# Fitting a nanobody to a SaV-like protein

Our target is a SaV-like protein, or possibly one domain of it: MLKQTTTHRPLYEIATEIRRDWSAQKKQFPYAAPYREAMADLTHISDMYGADTAQSVVLYFLSNAASWRGDTAKRIKQELKDIVKANGYKM

Our starting binder is a 121-residue nanobody: QVQLQESGGGLVQPGGSLRLSCAASGFTLSSSRMSWVRQAPGEGREWVSFIWAGSSGAYYADSVKGRFTIARDNVKNTLYLLMDSLKSDDTAVYYCAKQGPGPPPEAYDYWGQGTQVTVSS

Here is the predicted structure of the unmutated complex.
């Protein structure tokens, strides 16, 4: 039985919203795109994906998304930061 | 000095196949996260495929899933993109790119010069 200590919307839903915003801005953000796609395979921050963790994927996304800007970008980046902090990531 | 050199592009008919190569020097390819990125005429750059360092997995853009395969030969220090079932929409200059080591500022550290793939009916 999976132990869920963090409540958040599914990572794949967040990835879908990121895709929509990038399409609306007509931008690709190629360094962050692979990590967006990895999130589309994930549900919870505690999930494993092969040899990687969902937390690692989210952290790589954030570190590669500095050029993604706008109101949606600010909100989603903060949402992802809150998720990793609630999962025990130290800043 | 880090260098990336793509090769293997060319003219191919729809449905055809190509294998692109990216010869890397100045760093160990297996210790880096690597991408293929393409740019069609008049378009911005589009991420195509990504491979994690070590034995971790690979990822693909939806537009190429099931048709393209990223692979690495650690002995030759060479990255590959195996392209099958090519379509006219795949026409672009293809670049291999080395991702930076991690936290901000990120960006691709190094790019190759690119190799042209043209798919024409």
């Amino acid at each position: 039985m999976l132990k869920q200590t963090t409540t958040h919307r599914p990572l794949y839903e967040i990835a879908t919203e990121i895709r929509r915003d990038w399409s609306a801005q007509k931008k690709q953000f190629p360094y962050a795109a692979p990590y967006r796609e990895a999130m589309a395979d994930l549900t919870h921050i505690s999930d494993m994906y092969g040899a990687d963790t969902a937390q690692s994927v989210v952290l790589y996304f954030l570190s590669n998304a500095a050029s993604w800007r706008g109101d949606t970008a600010k909100r989603i980046k903060q949402e992802l930061k809150d998720i990793v902090k609630a999962n025990g990531y130290k800043m | 000095q880090v260098q990336l050199q793509e090769s293997g592009g060319g003219l191919v008919q729809p449905g055809g196949s190509l294998r692109l190569s990216c010869a890397a020097s100045g760093f160990t390819l297996s210790s880096s996260r690597m991408s293929w990125v393409r740019q069609a005429p008049g378009e911005g750059r589009e991420w195509v495929s990504f491979i994690w360092a070590g034995s971790s997995g690979a990822y693909y853009a939806d537009s190429v899933k099931g048709r393209f395969t990223i692979a690495r030969d650690n002995v030759k220090n060479t990255l590959y993109l195996l392209m099958d079932s090519l379509k006219s929409d795949d026409t672009a200059v293809y670049y291999c790119a080395k991702q930076g080591p991690g936290p901000p500022p990120e960006a691709y550290d190094y790019w190759g010069q690119g190799t042209q793939v043209t798919v024409s009916s």

The target site is rich in tyrosines. Its helices supply P34, Y35, E37, A38, L59, Y60, S63 and N64, and its loops add P30, Y31, Y49, G50, A51, D52 and Y89. We number each chain sequentially, without an antibody scheme.

Every structure and outcome here is a model's prediction, plausible but untested by experiment. Each variant is made from the working design, meaning the best so far. We begin with a nanobody that has no reliable placement on the target.

## R33->S + W52->L + Y59->F

We shrink R33 in the binder's CDR1 loop and W52 in CDR2, and remove Y59's hydroxyl. None has a defined partner yet. Under this variant, interaction with the target is predicted to be disfavoured. Placement stays uncertain, so contacts cannot say why.

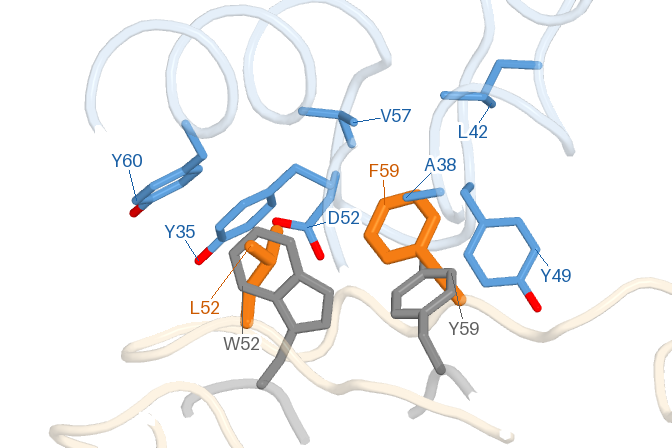
W52->L + Y59->F near target Y35, Y49 and Y60, with old side chains gray, new ones orange and target residues blue. Each close-up shows one of several predicted models, with close polar atoms joined by dashes; only those that persist from model to model count as bonds in the text.

## F50->L + Y59->R + Y108->V

These replacements remove aromatic rings, none with established contacts, from CDR2 and CDR3. So here's the deal: this variant is expected to bind worse. It offers no dependable pose to interpret.

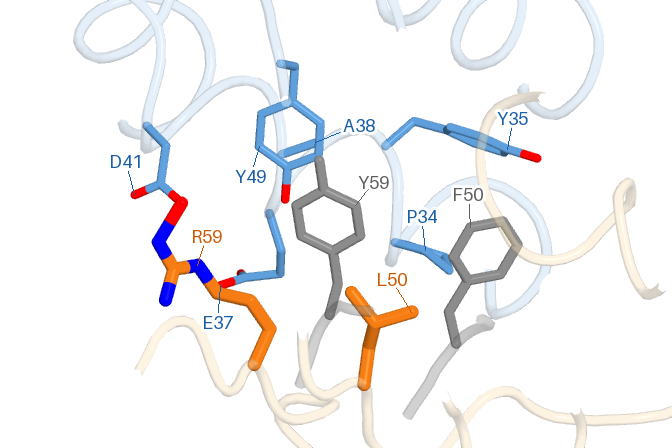
F50->L + Y59->R near target P34, Y35 and E37.

## F50->M + S56->A

In the still unplaced CDR2, a ring becomes a flexible chain and a serine loses its hydroxyl. Against the target, this variant performs worse than the working design in the model. Its position, and so the cause, is unresolved.

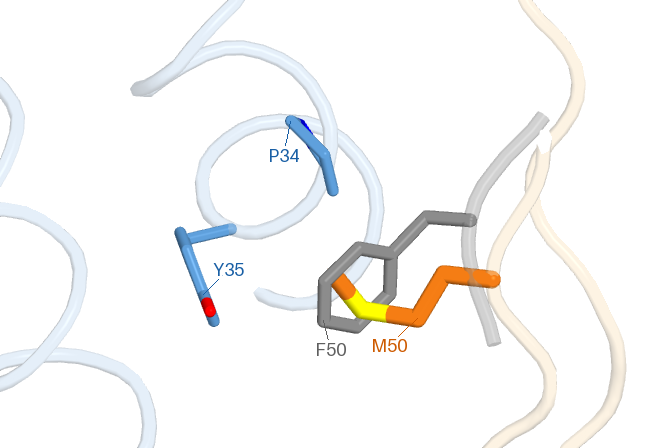
F50->M beside target P34 and Y35.

## R33->S + A107->S + Y108->R

Here CDR1 loses a positive charge while CDR3 gains one, plus a hydroxyl, all at positions without known partners. What this does, basically, is reduce predicted binding. Again, no trustworthy interface explains it.

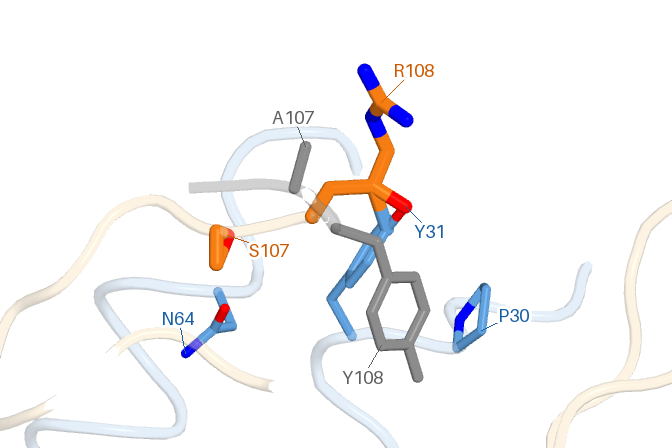
A107->S + Y108->R near target P30, Y31 and N64.

## W52->R + Y59->F + E106->D

Still without contacts to consult, we make position 52 charged and trim 59 and 106. The prediction marks this variant as affinity-lowering. It finds no clear seat either, and we keep the starting design.

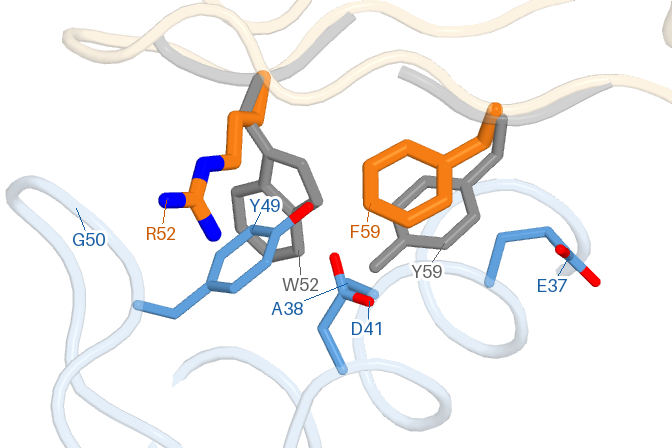
W52->R + Y59->F near target E37, D41 and Y49, with the old binder laid onto the new pose.

## R33->H + W52->F

Two large side chains without settled partners give way to compact rings. Swapped into the working design, this pair greatly boosts predicted binding, and we carry both forward.

Now we have a pose. Binder H33 lies against target Y35 and Y60 and hydrogen-bonds to D52, while binder F52 nestles among target P34, Y35, A38 and Y49. These rings probably fit between the tyrosines better than their bulkier predecessors, though we cannot credit either alone.

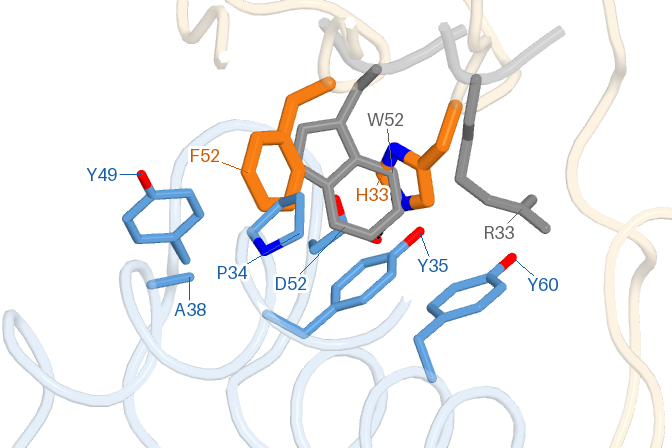
R33->H + W52->F among target Y35, Y49, D52 and Y60.

## H33->L + Y59->L

Leucine replaces both H33, which touches target Y35, Y60 and D52, and binder Y59, which rests on target P34 and E37 and hydrogen-bonds to Y49. Under this variant, the modelled interaction is strongly disfavoured. The pose becomes unreliable, perhaps because leucine supplies neither a flat ring nor a side-chain hydrogen bond.

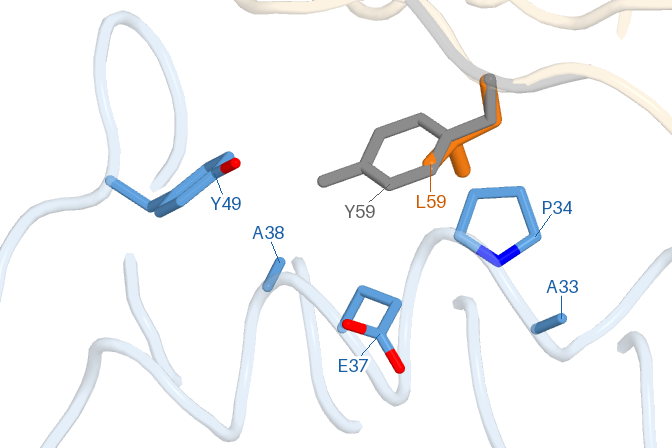
Y59->L near target P34, E37 and Y49, with the variant laid onto the earlier pose.

## Q99->L + P104->S

In CDR3, Q99 hydrogen-bonds to target Y35 and N64 and leans on Y60, while P104 grazes target S63 and Y89. Here's the deal with leucine and serine there: predicted binding is far worse.

L99 only brushes target Y35, and S104 target S63. The binder shifts: its F52 leaves target P34 and Y35, and its framework W47 moves from target Y31 to A33 and P34. Glutamine's amide may be what holds the loop in register.

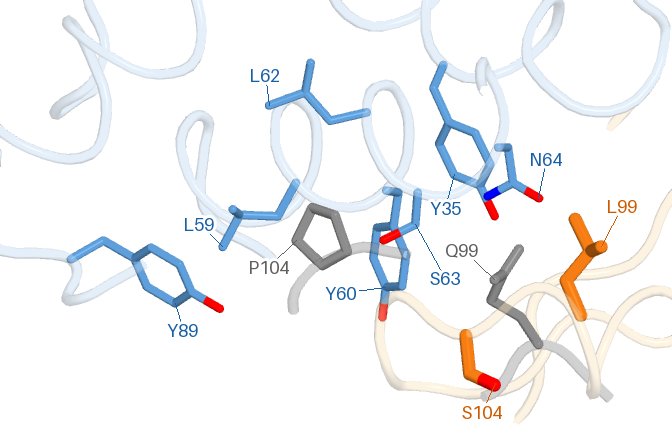
Q99->L + P104->S near target Y35, S63 and N64.

## F50->W + P104->I

We enlarge F50, which sits on target P34 and Y35, and put isoleucine at the lightly engaged P104. In the model, this variant performs far worse than the working design. No convincing pose remains; tryptophan may crowd the target helix, or losing proline may loosen CDR3.

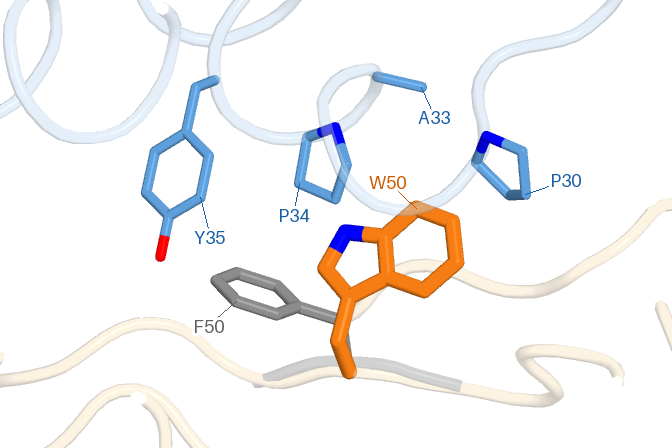
F50->W near target P34 and Y35, with the variant laid onto the earlier pose.

## F52->I + P105->N

Isoleucine replaces F52 amid target P34, Y35, A38 and Y49, and asparagine replaces P105, which skims target S63. What this does, basically, is sharply reduce expected binding. Placement becomes uncertain, plausibly because a branched chain cannot cover the surface that the ring does.

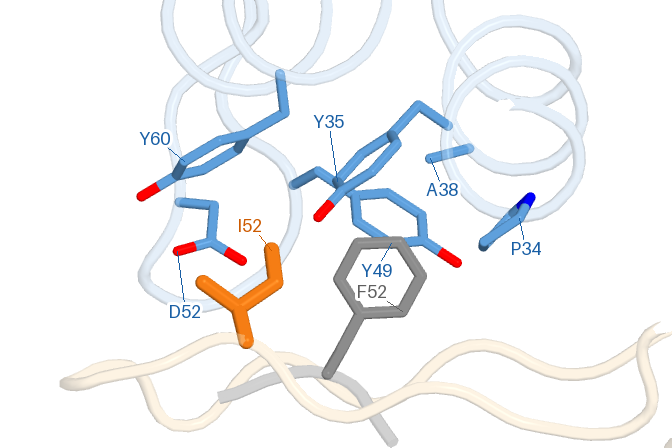
F52->I among target P34, Y35, A38 and Y49.

## P101->S + P104->Y + A107->L

CDR3 trades two prolines and an alanine for serine, tyrosine and leucine. Of the old residues, only P104 keeps even a faint contact, with target S63 and Y89. The variant is predicted to be affinity-enhancing, and all three replacements stay.

Y104 now meets target Y89, L107 meets target N64, and S101 brushes target Y60. Binder P103's backbone also hydrogen-bonds to target Y89, and binder S56 settles on target Y49. The broader footprint probably explains the gain.

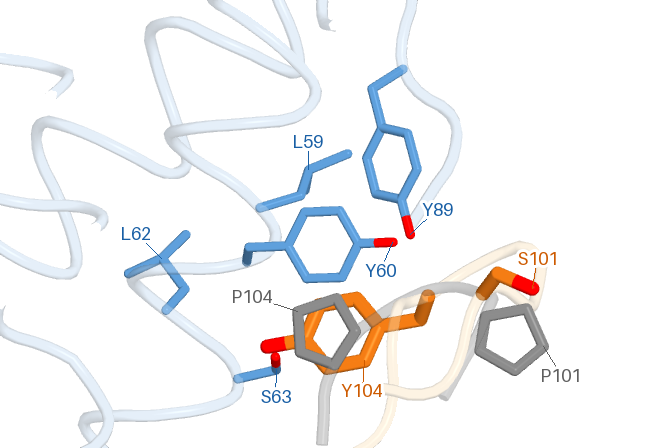
P101->S + P104->Y near target Y60 and Y89, with the old binder laid onto the new pose.

## H33->R + Q99->H + Y108->F

We alter H33 and Q99, both engaging target Y35 and Y60, and strip the hydroxyl from Y108, which lies on target Y31. Swapped into the working design, these replacements severely impair modelled binding. The pose is no longer dependable, possibly because the hydrogen bonds from 33 and 99 need precise side-chain geometry.

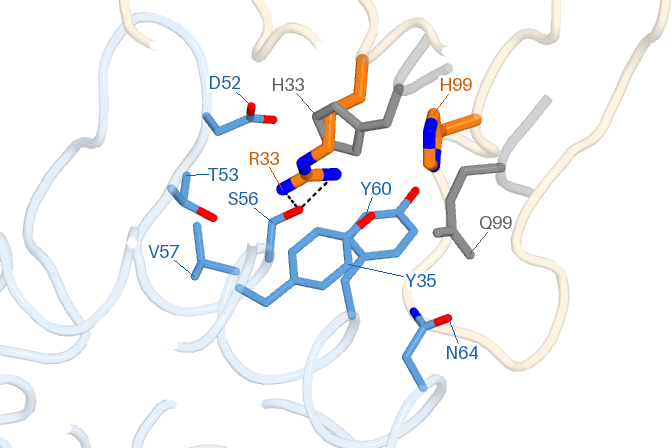
H33->R + Q99->H near target Y35, D52, Y60 and N64.

## H33->M + E106->N + L107->S

Methionine replaces H33, the partner of target D52. We also neutralize E106, just touching target S63, and shrink L107, against target N64. Under this variant, interaction is predicted to be heavily disfavoured. No firm placement emerges, which fits a need for histidine's polar ring, although the CDR3 replacements may contribute.

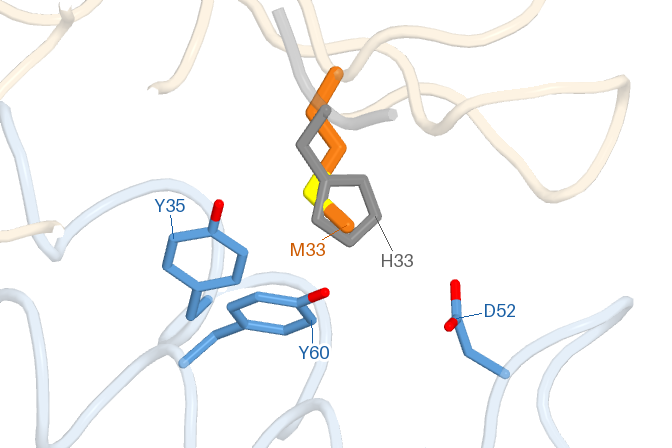
H33->M beside target Y35, D52 and Y60.

## F52->K + G100->V + P105->F

Lysine enters F52's largely nonpolar niche. In CDR3, we enlarge G100, whose backbone hydrogen-bonds to target Y60, and P105, now against target L59 and Y60 with a backbone bond to S63. So here's the deal: computed binding is far worse. With no reliable pose, we can only suspect a buried charge or a crowded loop.

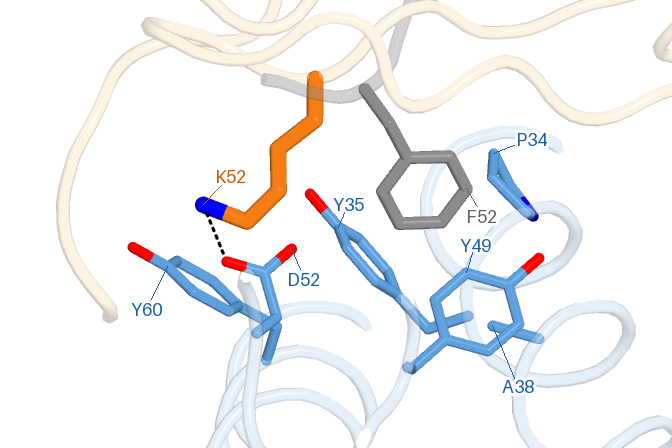
F52->K among target P34, Y35, A38 and Y49.

## S101->P + Y104->P + L107->D

Two prolines return and an aspartate arrives, at positions touching target Y60, Y89 and N64 respectively. Against the target, this variant is predicted to perform far worse than the working design.

The binder shifts: P101 has no lasting partner, P104 meets target S63, and D107 meets target Y31. Binder H33 loses its bond to target D52, suggesting that reshaping CDR3 disturbs the central interface too.

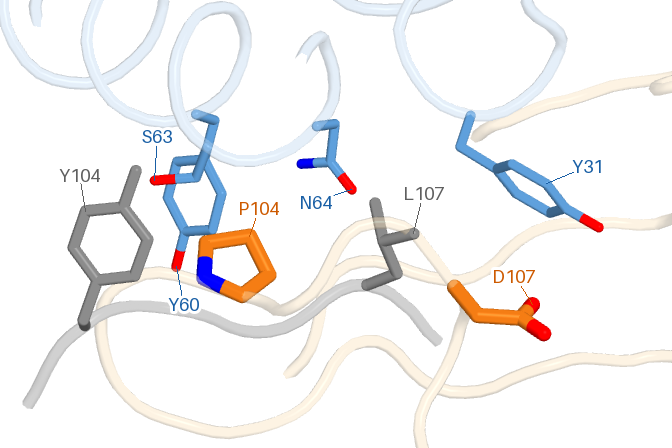
Y104->P + L107->D near target Y31, S63 and N64, with the old binder laid onto the new pose.

## G102->T + P105->G + L107->P

This variant redistributes CDR3's stiffness. G102 has no steady partner, P105 touches target L59, Y60 and S63, and L107 touches target N64. What it does, basically, is boost predicted binding, so it becomes the working design.

The new residues touch little: T102 grazes target Y60, P107 grazes target S63 and N64, and G105 holds no contact. But binder S101 gains a backbone hydrogen bond to target Y60, and binder P103 trades its bond to target Y89 for packing against L59 and Y60. The benefit probably comes from loop shape.

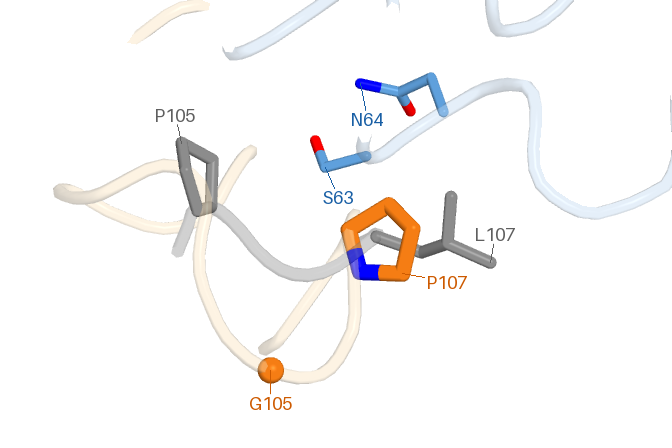
P105->G + L107->P near target S63 and N64, with the old binder laid onto the new pose.

## S56->R + S101->T + P107->R

Arginines replace S56, on target Y49, and P107, beside target S63 and N64. Threonine replaces S101, bonded to target Y60. The model marks this variant as strongly affinity-lowering.

Yet R56 forms a salt bridge with target D41, and R107 meets target Y31 and hydrogen-bonds to N64. Meanwhile, binder Q99 loses its own bond to N64, and T101 merely brushes target Y60. The new contacts apparently cannot repay those losses.

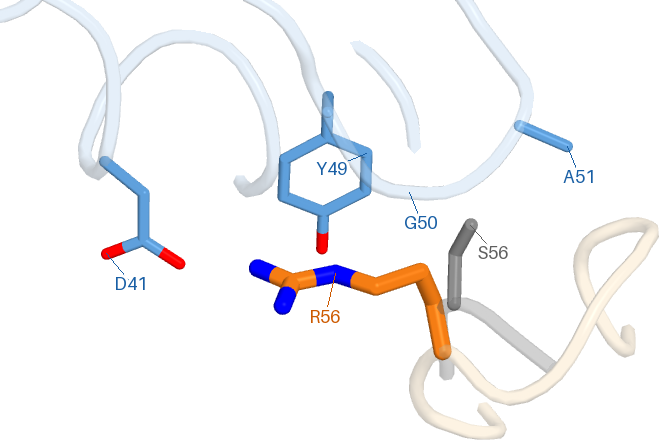
S56->R near target D41, Y49 and G50.

## S30->D + F52->W + Y104->P

We put a charge at S30, which has no regular partner, and revert F52, in its niche by target P34, and Y104, on target Y89. Swapped into the working design, these replacements impair expected binding.

D30 stays unengaged and P104 skims target S63. W52 keeps target Y35 and Y49 but exchanges P34 and A38 for D52 and V57. Binder H33 loses its bond to target D52, so the larger ring may be intruding on it.

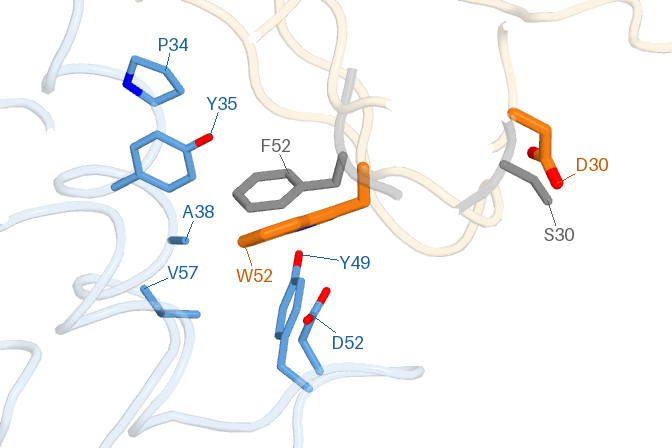
S30->D + F52->W with target Y35, Y49, D52 and V57.

## F52->S + Y104->R

The same two rings, facing the target's Y35 patch and Y89, become serine and arginine. Under this variant, the computed interaction is strongly disfavoured. No credible pose survives, probably because too much aromatic packing is gone.

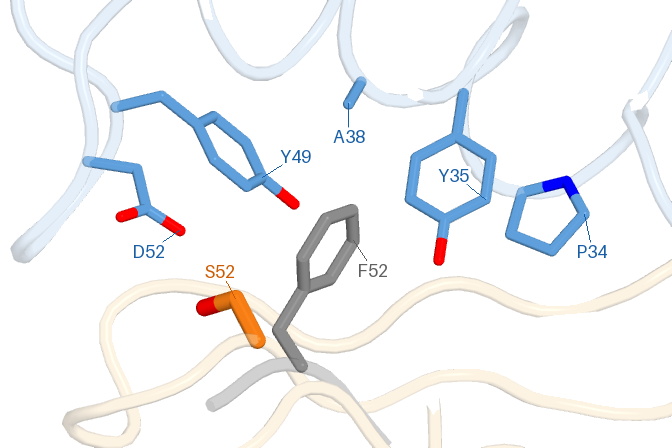
F52->S among target P34, Y35, A38 and Y49.

## What this target wants

The best design overall carries R33->H + W52->F + P101->S + G102->T + P104->Y + P105->G + A107->P: QVQLQESGGGLVQPGGSLRLSCAASGFTLSSSHMSWVRQAPGEGREWVSFIFAGSSGAYYADSVKGRFTIARDNVKNTLYLLMDSLKSDDTAVYYCAKQGSTPYGEPYDYWGQGTQVTVSS

It is predicted to bind far better than the start, with moderate confidence in its interface.

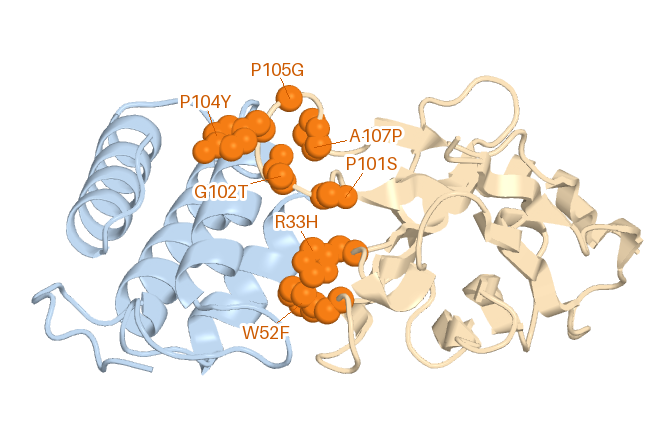
The final complex, with the target pale blue, the binder pale orange and side chains that differ from the start as orange spheres.

The predictions favour compact rings against the target's tyrosines: a histidine at binder position 33 that also hydrogen-bonds to target D52, and phenylalanines at 50 and 52 over target P34 and Y35. They favour keeping binder Y59 and Q99, which combine packing with hydrogen bonds, and Y104 against target Y89. Binder V37, W47 and Y108 cover target Y31.

In CDR3, they favour a shape that offers the backbone of G100 and S101 to target Y60 and lays P103 on target L59 and Y60.

Because replacements always come in groups, the cautions are inferences. The predictions argue against non-aromatic residues at binder positions 33 and 52, tryptophan at 50 or 52, and long charged side chains that add contacts at the expense of existing hydrogen bonds.